The target is a glutaredoxin domain-containing protein from a viral metagenome.

Target sequence: MNASASQFKKPASRDYTIYSISNCKYCVMAKEHLGSVSASSISVINCDKFVGSCRERDNFYNFMRQYTIVPYIHFPMIFKDGKFIGGLKELLERQAKSPTQAKSPKATPKSKKRI

Starting minibinder sequence: EEELVRFLERLVEENNPKSVLDFYSIVREAFRRRFGSDSRKLKAAEKFLDRNFGILQNVYQDYIERKARQ

In silico complex, binder last:
Amino acid sequence: MNASASQFKKPASRDYTIYSISNCKYCVMAKEHLGSVSASSISVINCDKFVGSCRERDNFYNFMRQYTIVPYIHFPMIFKDGKFIGGLKELLERQAKSPTQAKSPKATPKSKKRI
Amino acid sequence: EEELVRFLERLVEENNPKSVLDFYSIVREAFRRRFGSDSRKLKAAEKFLDRNFGILQNVYQDYIERKARQ
Repeated sequence: MNASASQFKKPASRDYTIYSISNCKYCVMAKEHLGSVSASSISVINCDKFVGSCRERDNFYNFMRQYTIVPYIHFPMIFKDGKFIGGLKELLERQAKSPTQAKSPKATPKSKKRI
Repeated sequence: EEELVRFLERLVEENNPKSVLDFYSIVREAFRRRFGSDSRKLKAAEKFLDRNFGILQNVYQDYIERKARQ
């Protein structure tokens, strides 16, 4: 196996890392969700160059298996603190189980700041 | 873009791919049949597919979700 470790980036050890490709609606939704609920930096790794060749795509998926634990061949690939969460479905399920993250369900953000 | 999506939707239903990678291979073979006599057109089509891998995944994932509801 001749995977180039310098070409592939491992998940960040802190905060969210999202492996993303262009024109991926699920990737956009995941990035928007994390941007709305996290003040921490979000590491976005663009994988377009890794998925456009069968050989490079296989190398990339094999590289990622050491971090996803199971074979995972879908985008986005989402990590928190270096631990694999899954894709968009798993990210949203994580949010649904944490209702205290809903900070202001009835907030009218600027209508009453001076009054 | 619309033409690509319609084409992919037809192929995914017709071939019931085992994975997104299998689907990619099926689409590449279809491009070879369509453009195989013109290597410049074939290379351009493959580059276009690679740039739009996300669209291919959207079509595949939507198909899998539809099947799961059956």

All structures and mutation effects described here were inferred from computational predictions rather than measured.

## Step 1: Y24S

Versus the starting design, which was the first baseline, the Y24S variant was predicted to be about an equally good binder. Y24, in the binder's second helix, had rested against target C54 and R57, whereas the much shorter serine only grazed R57. Losing the aromatic ring apparently cost little in this background. The baseline kept Y24.

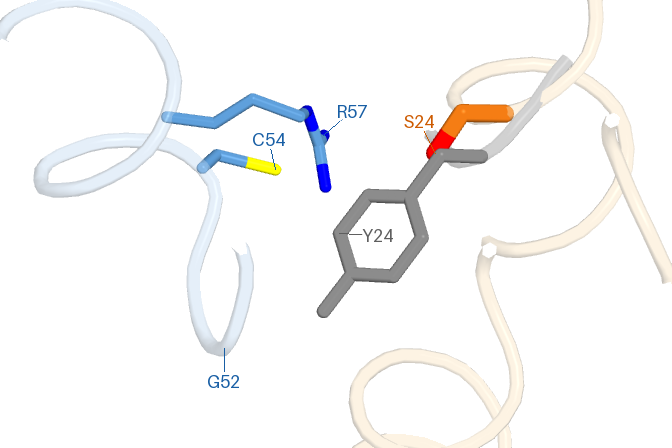
Y24S beside target G52, C54 and R57, with the old side chain in gray, the new one in orange and target residues in blue. These views use one predicted model apiece and draw its polar contacts as dashes; the text follows the consensus of the predictions, so the two can differ.

## Step 2: Y60M

The Y60M change seemed to do almost nothing to predicted binding. Binder Y60, in helix 4, had only brushed target H74, and methionine made no lasting contact. Elsewhere, binder V20 shifted from target I73 to H74, and binder D62 gained a backbone hydrogen bond with target Y26. The tyrosine appeared to contribute little directly, but methionine offered no advantage and was not kept.

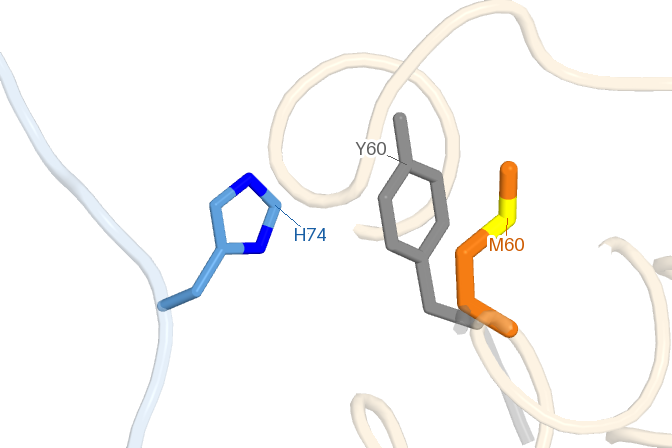
Y60M beside target H74.

## Step 3: E1Q+F53W

The E1Q+F53W variant's predicted affinity for the target increased. In helix 4, binder F53 had packed against target I21 and R57, while tryptophan lay against V51 and R57. At the binder's N-terminus, E1 had made no steady contact, and glutamine just reached target N23.

The surroundings also rearranged. Binder D50 formed a salt bridge with target R57, binder Y24 exchanged its packing against that arginine for a hydrogen bond, and binder N52 lost its hydrogen bond to target N23. Tryptophan is a plausible source of the gain, since its broad ring can cover both a valine and the flat end of an arginine, but neither mutation was tested alone. Both entered the baseline.

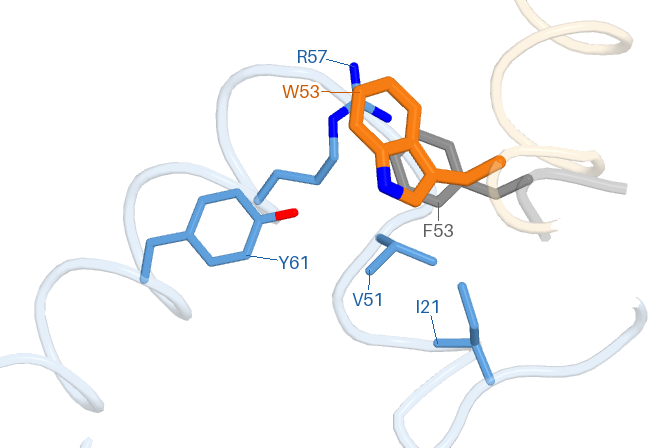
F53W among target I21, V51, R57 and Y61.

## Step 4: D50S+N58V

The D50S+N58V variant's computed affinity was far lower than the baseline's. Binder D50, in helix 3, had supplied the salt bridge to target R57. Binder N58, in helix 4, had hydrogen-bonded to the backbone of target N23 and K25 while touching C24.

The variant could not be placed reliably on the target, so its contacts are unknown. Serine lacks aspartate's charge and reach, and a valine side chain cannot form hydrogen bonds, so either mutation or both could have been responsible. Neither was kept.

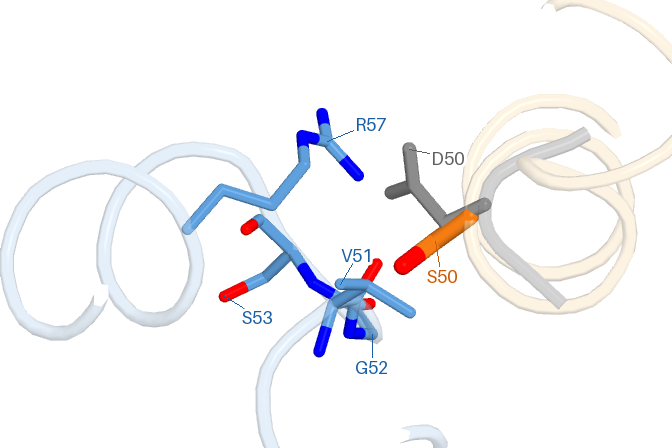
D50S near target V51, G52, S53 and R57, with the variant laid onto the earlier design's pose.

## Step 5: Q1S+E65D

In this binder, Q1S+E65D did not appreciably alter predicted binding. Serine gave up the faint contact between binder Q1 and target N23. At binder position 65, in helix 4, aspartate skimmed target Y26 much as glutamate had. Both positions seemed peripheral, and the baseline stayed as it was.

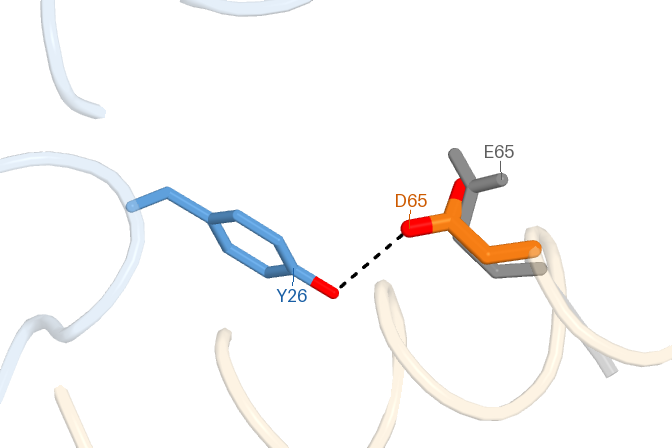
E65D beside target Y26.

## Step 6: D50N

Relative to the baseline, D50N made the modelled interaction with the target stronger. Binder D50's salt bridge to target R57 became a hydrogen bond, and the asparagine also packed against target G52 and hydrogen-bonded to its backbone. Elsewhere, binder N58 gained packing against target K25, while binder Y24 lost its hydrogen bond to target R57.

Asparagine is nearly the same shape as aspartate, but its amide can donate hydrogen bonds as well as accept them. That versatility probably suited a site offering both exposed loop backbone and an arginine, enough to outweigh the lost charge pair. N50 was carried forward.

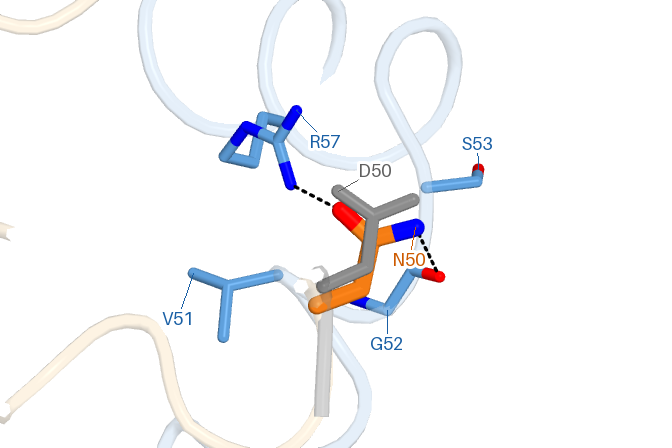
D50N near target V51, G52, S53 and R57.

## Step 7: Y24M

Versus the baseline, the Y24M variant was predicted to be a much weaker binder. Binder Y24 had been resting on target C54, and with methionine no trustworthy bound arrangement emerged.

Serine had been tolerated here in step 1, so a simple need for an aromatic ring does not explain the result. The interface may have come to depend more on tyrosine after the intervening mutations, or methionine may have fitted poorly where a small residue did no harm. Y24 stayed.

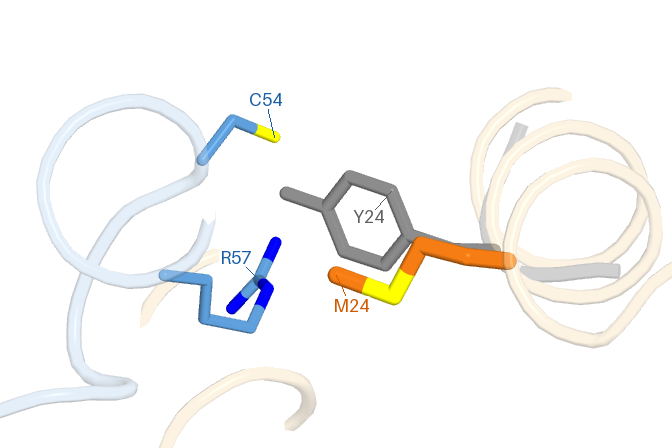
Y24M beside target C54 and R57.

## Step 8: L21D

The L21D change seemed to hurt predicted binding. Binder L21, in helix 2, had started against target R57 and Y61 but by now packed against I73. Aspartate held no steady contact, and binder N58 also lost its packing against target K25. A short, charged side chain is a poor partner for isoleucine, so the likely cost was the lost hydrophobic contact. The baseline retained L21.

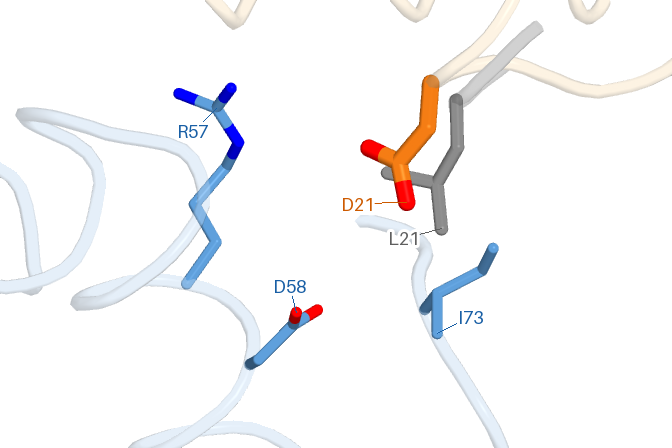
L21D near target R57, D58 and I73.

## Step 9: N50T

The N50T variant's predicted affinity for the target decreased sharply. Threonine preserved both the packing against target G52 and the hydrogen bond to its backbone, but lost the hydrogen bond to target R57. Aspartate and asparagine had each engaged that arginine, and their polar groups extend farther from the backbone than threonine's hydroxyl does. This suggests that reaching the arginine was an important part of this position's role. N50 remained.

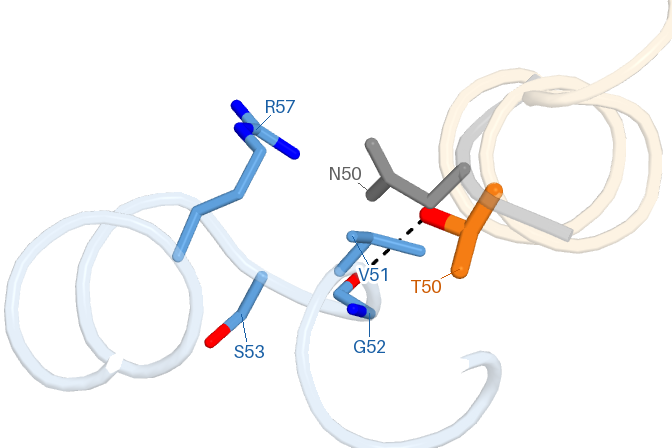
N50T near target V51, G52, S53 and R57.

## Step 10: D38G

Compared with the baseline's, the D38G variant's computed affinity was higher. Position 38 lies in a binder loop, and neither aspartate nor glycine made steady contact with the target, so the contacts do not explain the gain. Glycine permits backbone angles that are difficult for other residues and might have eased the turn between helices, though that is conjecture. G38 joined the baseline.

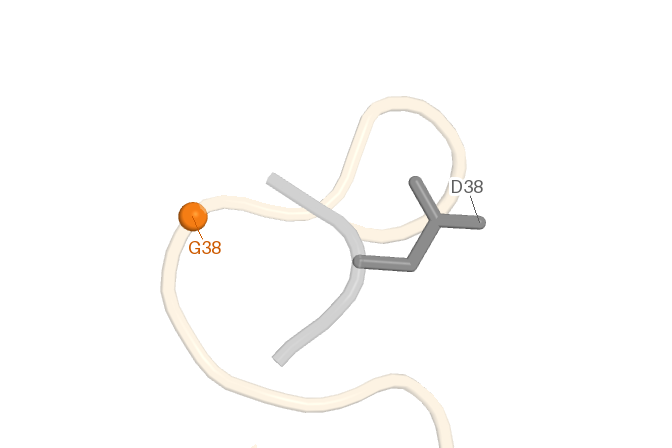
D38G, with the old binder laid onto the new pose and no target residue close enough to be drawn.

## Step 11: W53E

In this binder, W53E greatly reduced predicted binding. Binder W53 had by then been covering target I21, V51 and R57, and the glutamate variant had no dependable placement on the target. Although glutamate could in principle pair with the arginine, it cannot replace a broad ring over isoleucine and valine. Together with the earlier fit of phenylalanine, this suggests that the patch favors a large hydrophobic surface. W53 was retained.

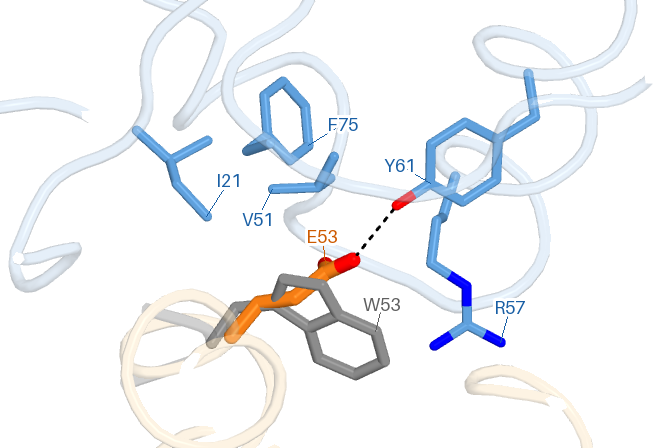
W53E among target I21, V51, R57, Y61 and F75.

## Step 12: Q61M

Relative to the baseline, Q61M made the predicted interaction stronger. At binder position 61, in helix 4, both glutamine and methionine lay against target Y26, and the neighboring binder D62 gained a backbone hydrogen bond with that tyrosine. Methionine has a similar reach to glutamine without the polar amide, so it probably made a better partner for the aromatic ring and was easier to remove from water. M61 was carried forward.

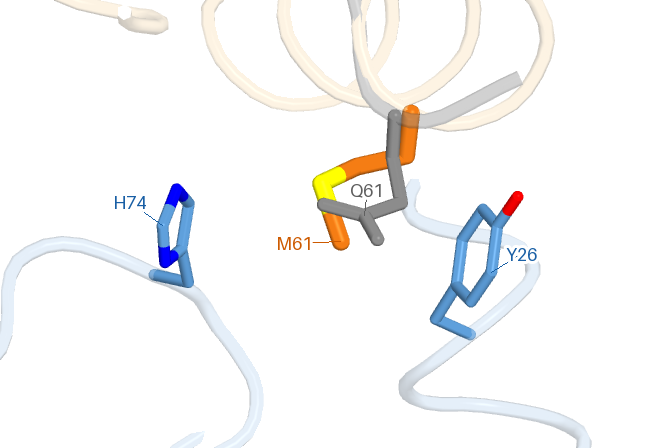
Q61M beside target Y26 and H74.

## Step 13: E65D

Versus the baseline, the E65D variant was expected to bind about equally well. This time the mutation came alone, and aspartate formed a hydrogen bond to target Y26, which binder E65 had only grazed. A hydrogen bond at the edge of an interface often just replaces one to water, which may be why it brought no clear gain. The baseline kept E65.

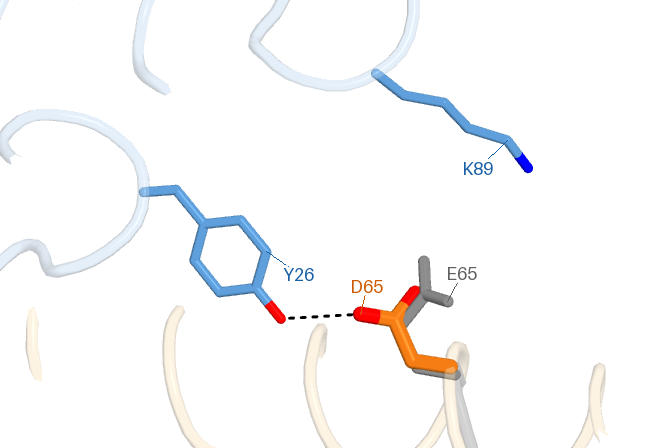
E65D near target Y26 and K89.

## Step 14: Y60R

The Y60R change seemed to hurt predicted binding badly. Arginine, like tyrosine, made only glancing contact with target H74, but the interface changed elsewhere. Binder V20 came away from target I73 and H74, and binder D62 lost its backbone hydrogen bond with target Y26, although binder E65 gained a hydrogen bond to that residue.

Since methionine had been tolerated in step 2, the added charge is a likelier cause than the missing ring. It may have disturbed how the binder's helices sat against each other or against the target. Y60 stayed.

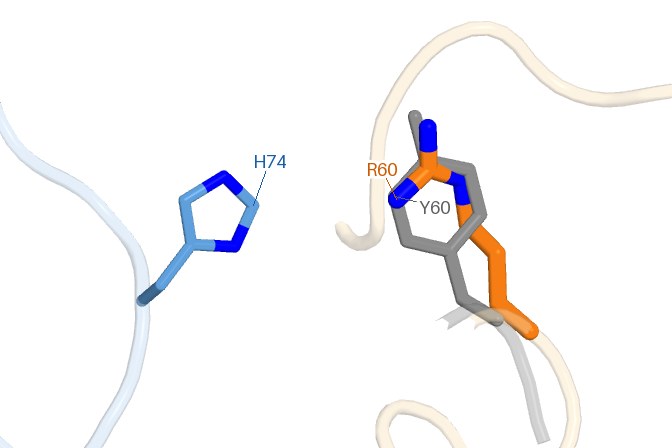
Y60R beside target H74.

## Step 15: V5T+M61L

The V5T+M61L variant's modelled affinity for the target increased. Binder position 5, in helix 1, had no steady target contact before or after. At binder position 61, leucine kept methionine's packing against target Y26 and added H74. Its branched, nonpolar end may have filled the space between those rings better, but an indirect contribution from V5T cannot be excluded. Both mutations entered the baseline.

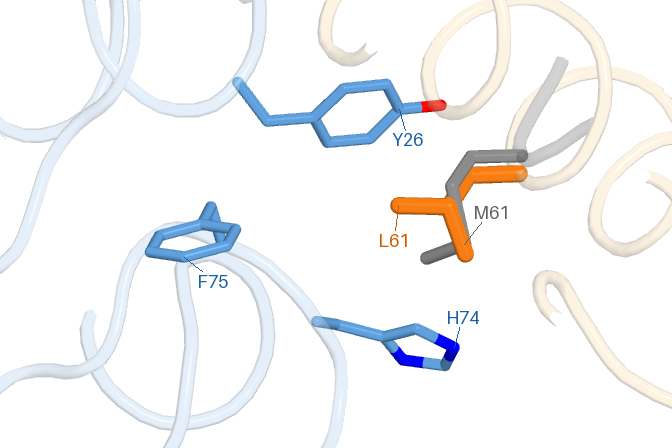
M61L among target Y26, H74 and F75.

## Step 16: N58D

The N58D variant's predicted affinity was lower than the baseline's. Binder N58 had hydrogen-bonded to the backbone of target N23 and K25. Aspartate kept the hydrogen bond and packing with K25 and added packing against target C24, but lost the bond to N23. A new backbone-to-backbone hydrogen bond between binder I55 and target N23 apparently did not compensate.

A charged aspartate side chain cannot donate a hydrogen bond to a backbone carbonyl, so, as at position 50, the amide's donor group probably mattered. N58 was retained.

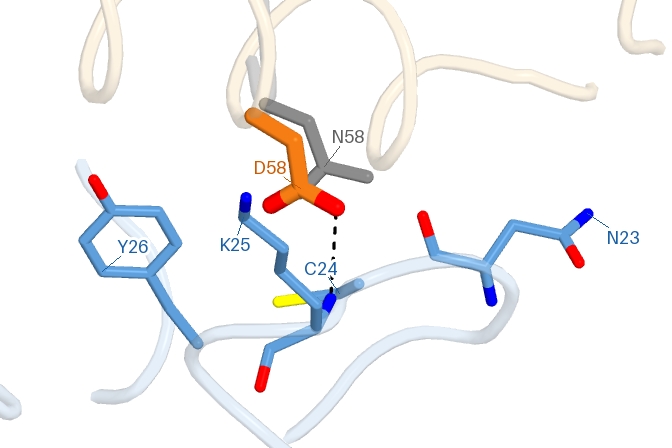
N58D near target N23, C24, K25 and Y26.

## The final design

The best design came from step 15 and carried E1Q+V5T+D38G+D50N+F53W+Q61L. It was predicted to bind far better than the starting design, with a confidently modelled interface.

Final sequence: QEELTRFLERLVEENNPKSVLDFYSIVREAFRRRFGSGSRKLKAAEKFLNRNWGILQNVYLDYIERKARQ

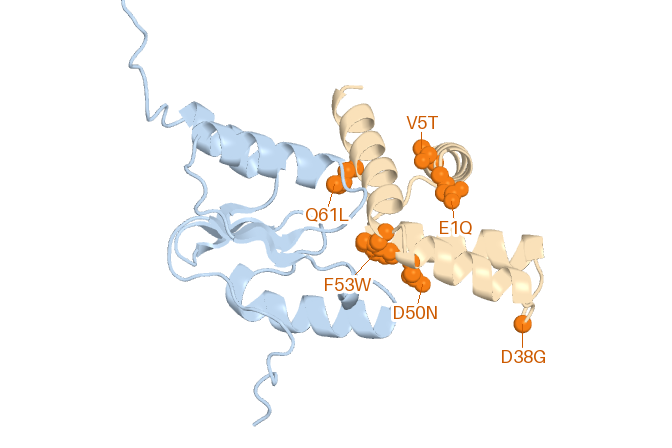
The whole final complex, with the target in pale blue, the binder in pale orange and side chains that differ from the start as orange spheres.

## What this target wants from a binder

The predictions favor an interface carried mainly by helix 4, supported by helix 2 and position 50. They favor a large aromatic residue at binder position 53, over target I21, V51 and R57, and a nonpolar one such as leucine at binder position 61, against target Y26 and H74. In helix 2, hydrophobic V20 and L21 cover target I73, while binder Y24 rests on target C54.

Where the target exposes backbone, the predictions favor amides. Binder N50 sits against target G52 while reaching R57, and binder N58 bonds to the backbone of target N23 and K25. Binder Q57 bonds to the backbone of target F75, binder I55 rests on target N23, and binder D62 pairs with target K25 and bonds to Y26, though these binder positions were never varied.

The predictions argue against acidic residues at binder positions 21, 53 and 58, arginine at 60, threonine at 50 and methionine at 24, as well as the combination D50S+N58V. Shortening the acid at binder position 65 is expected to gain little, even when it adds a hydrogen bond.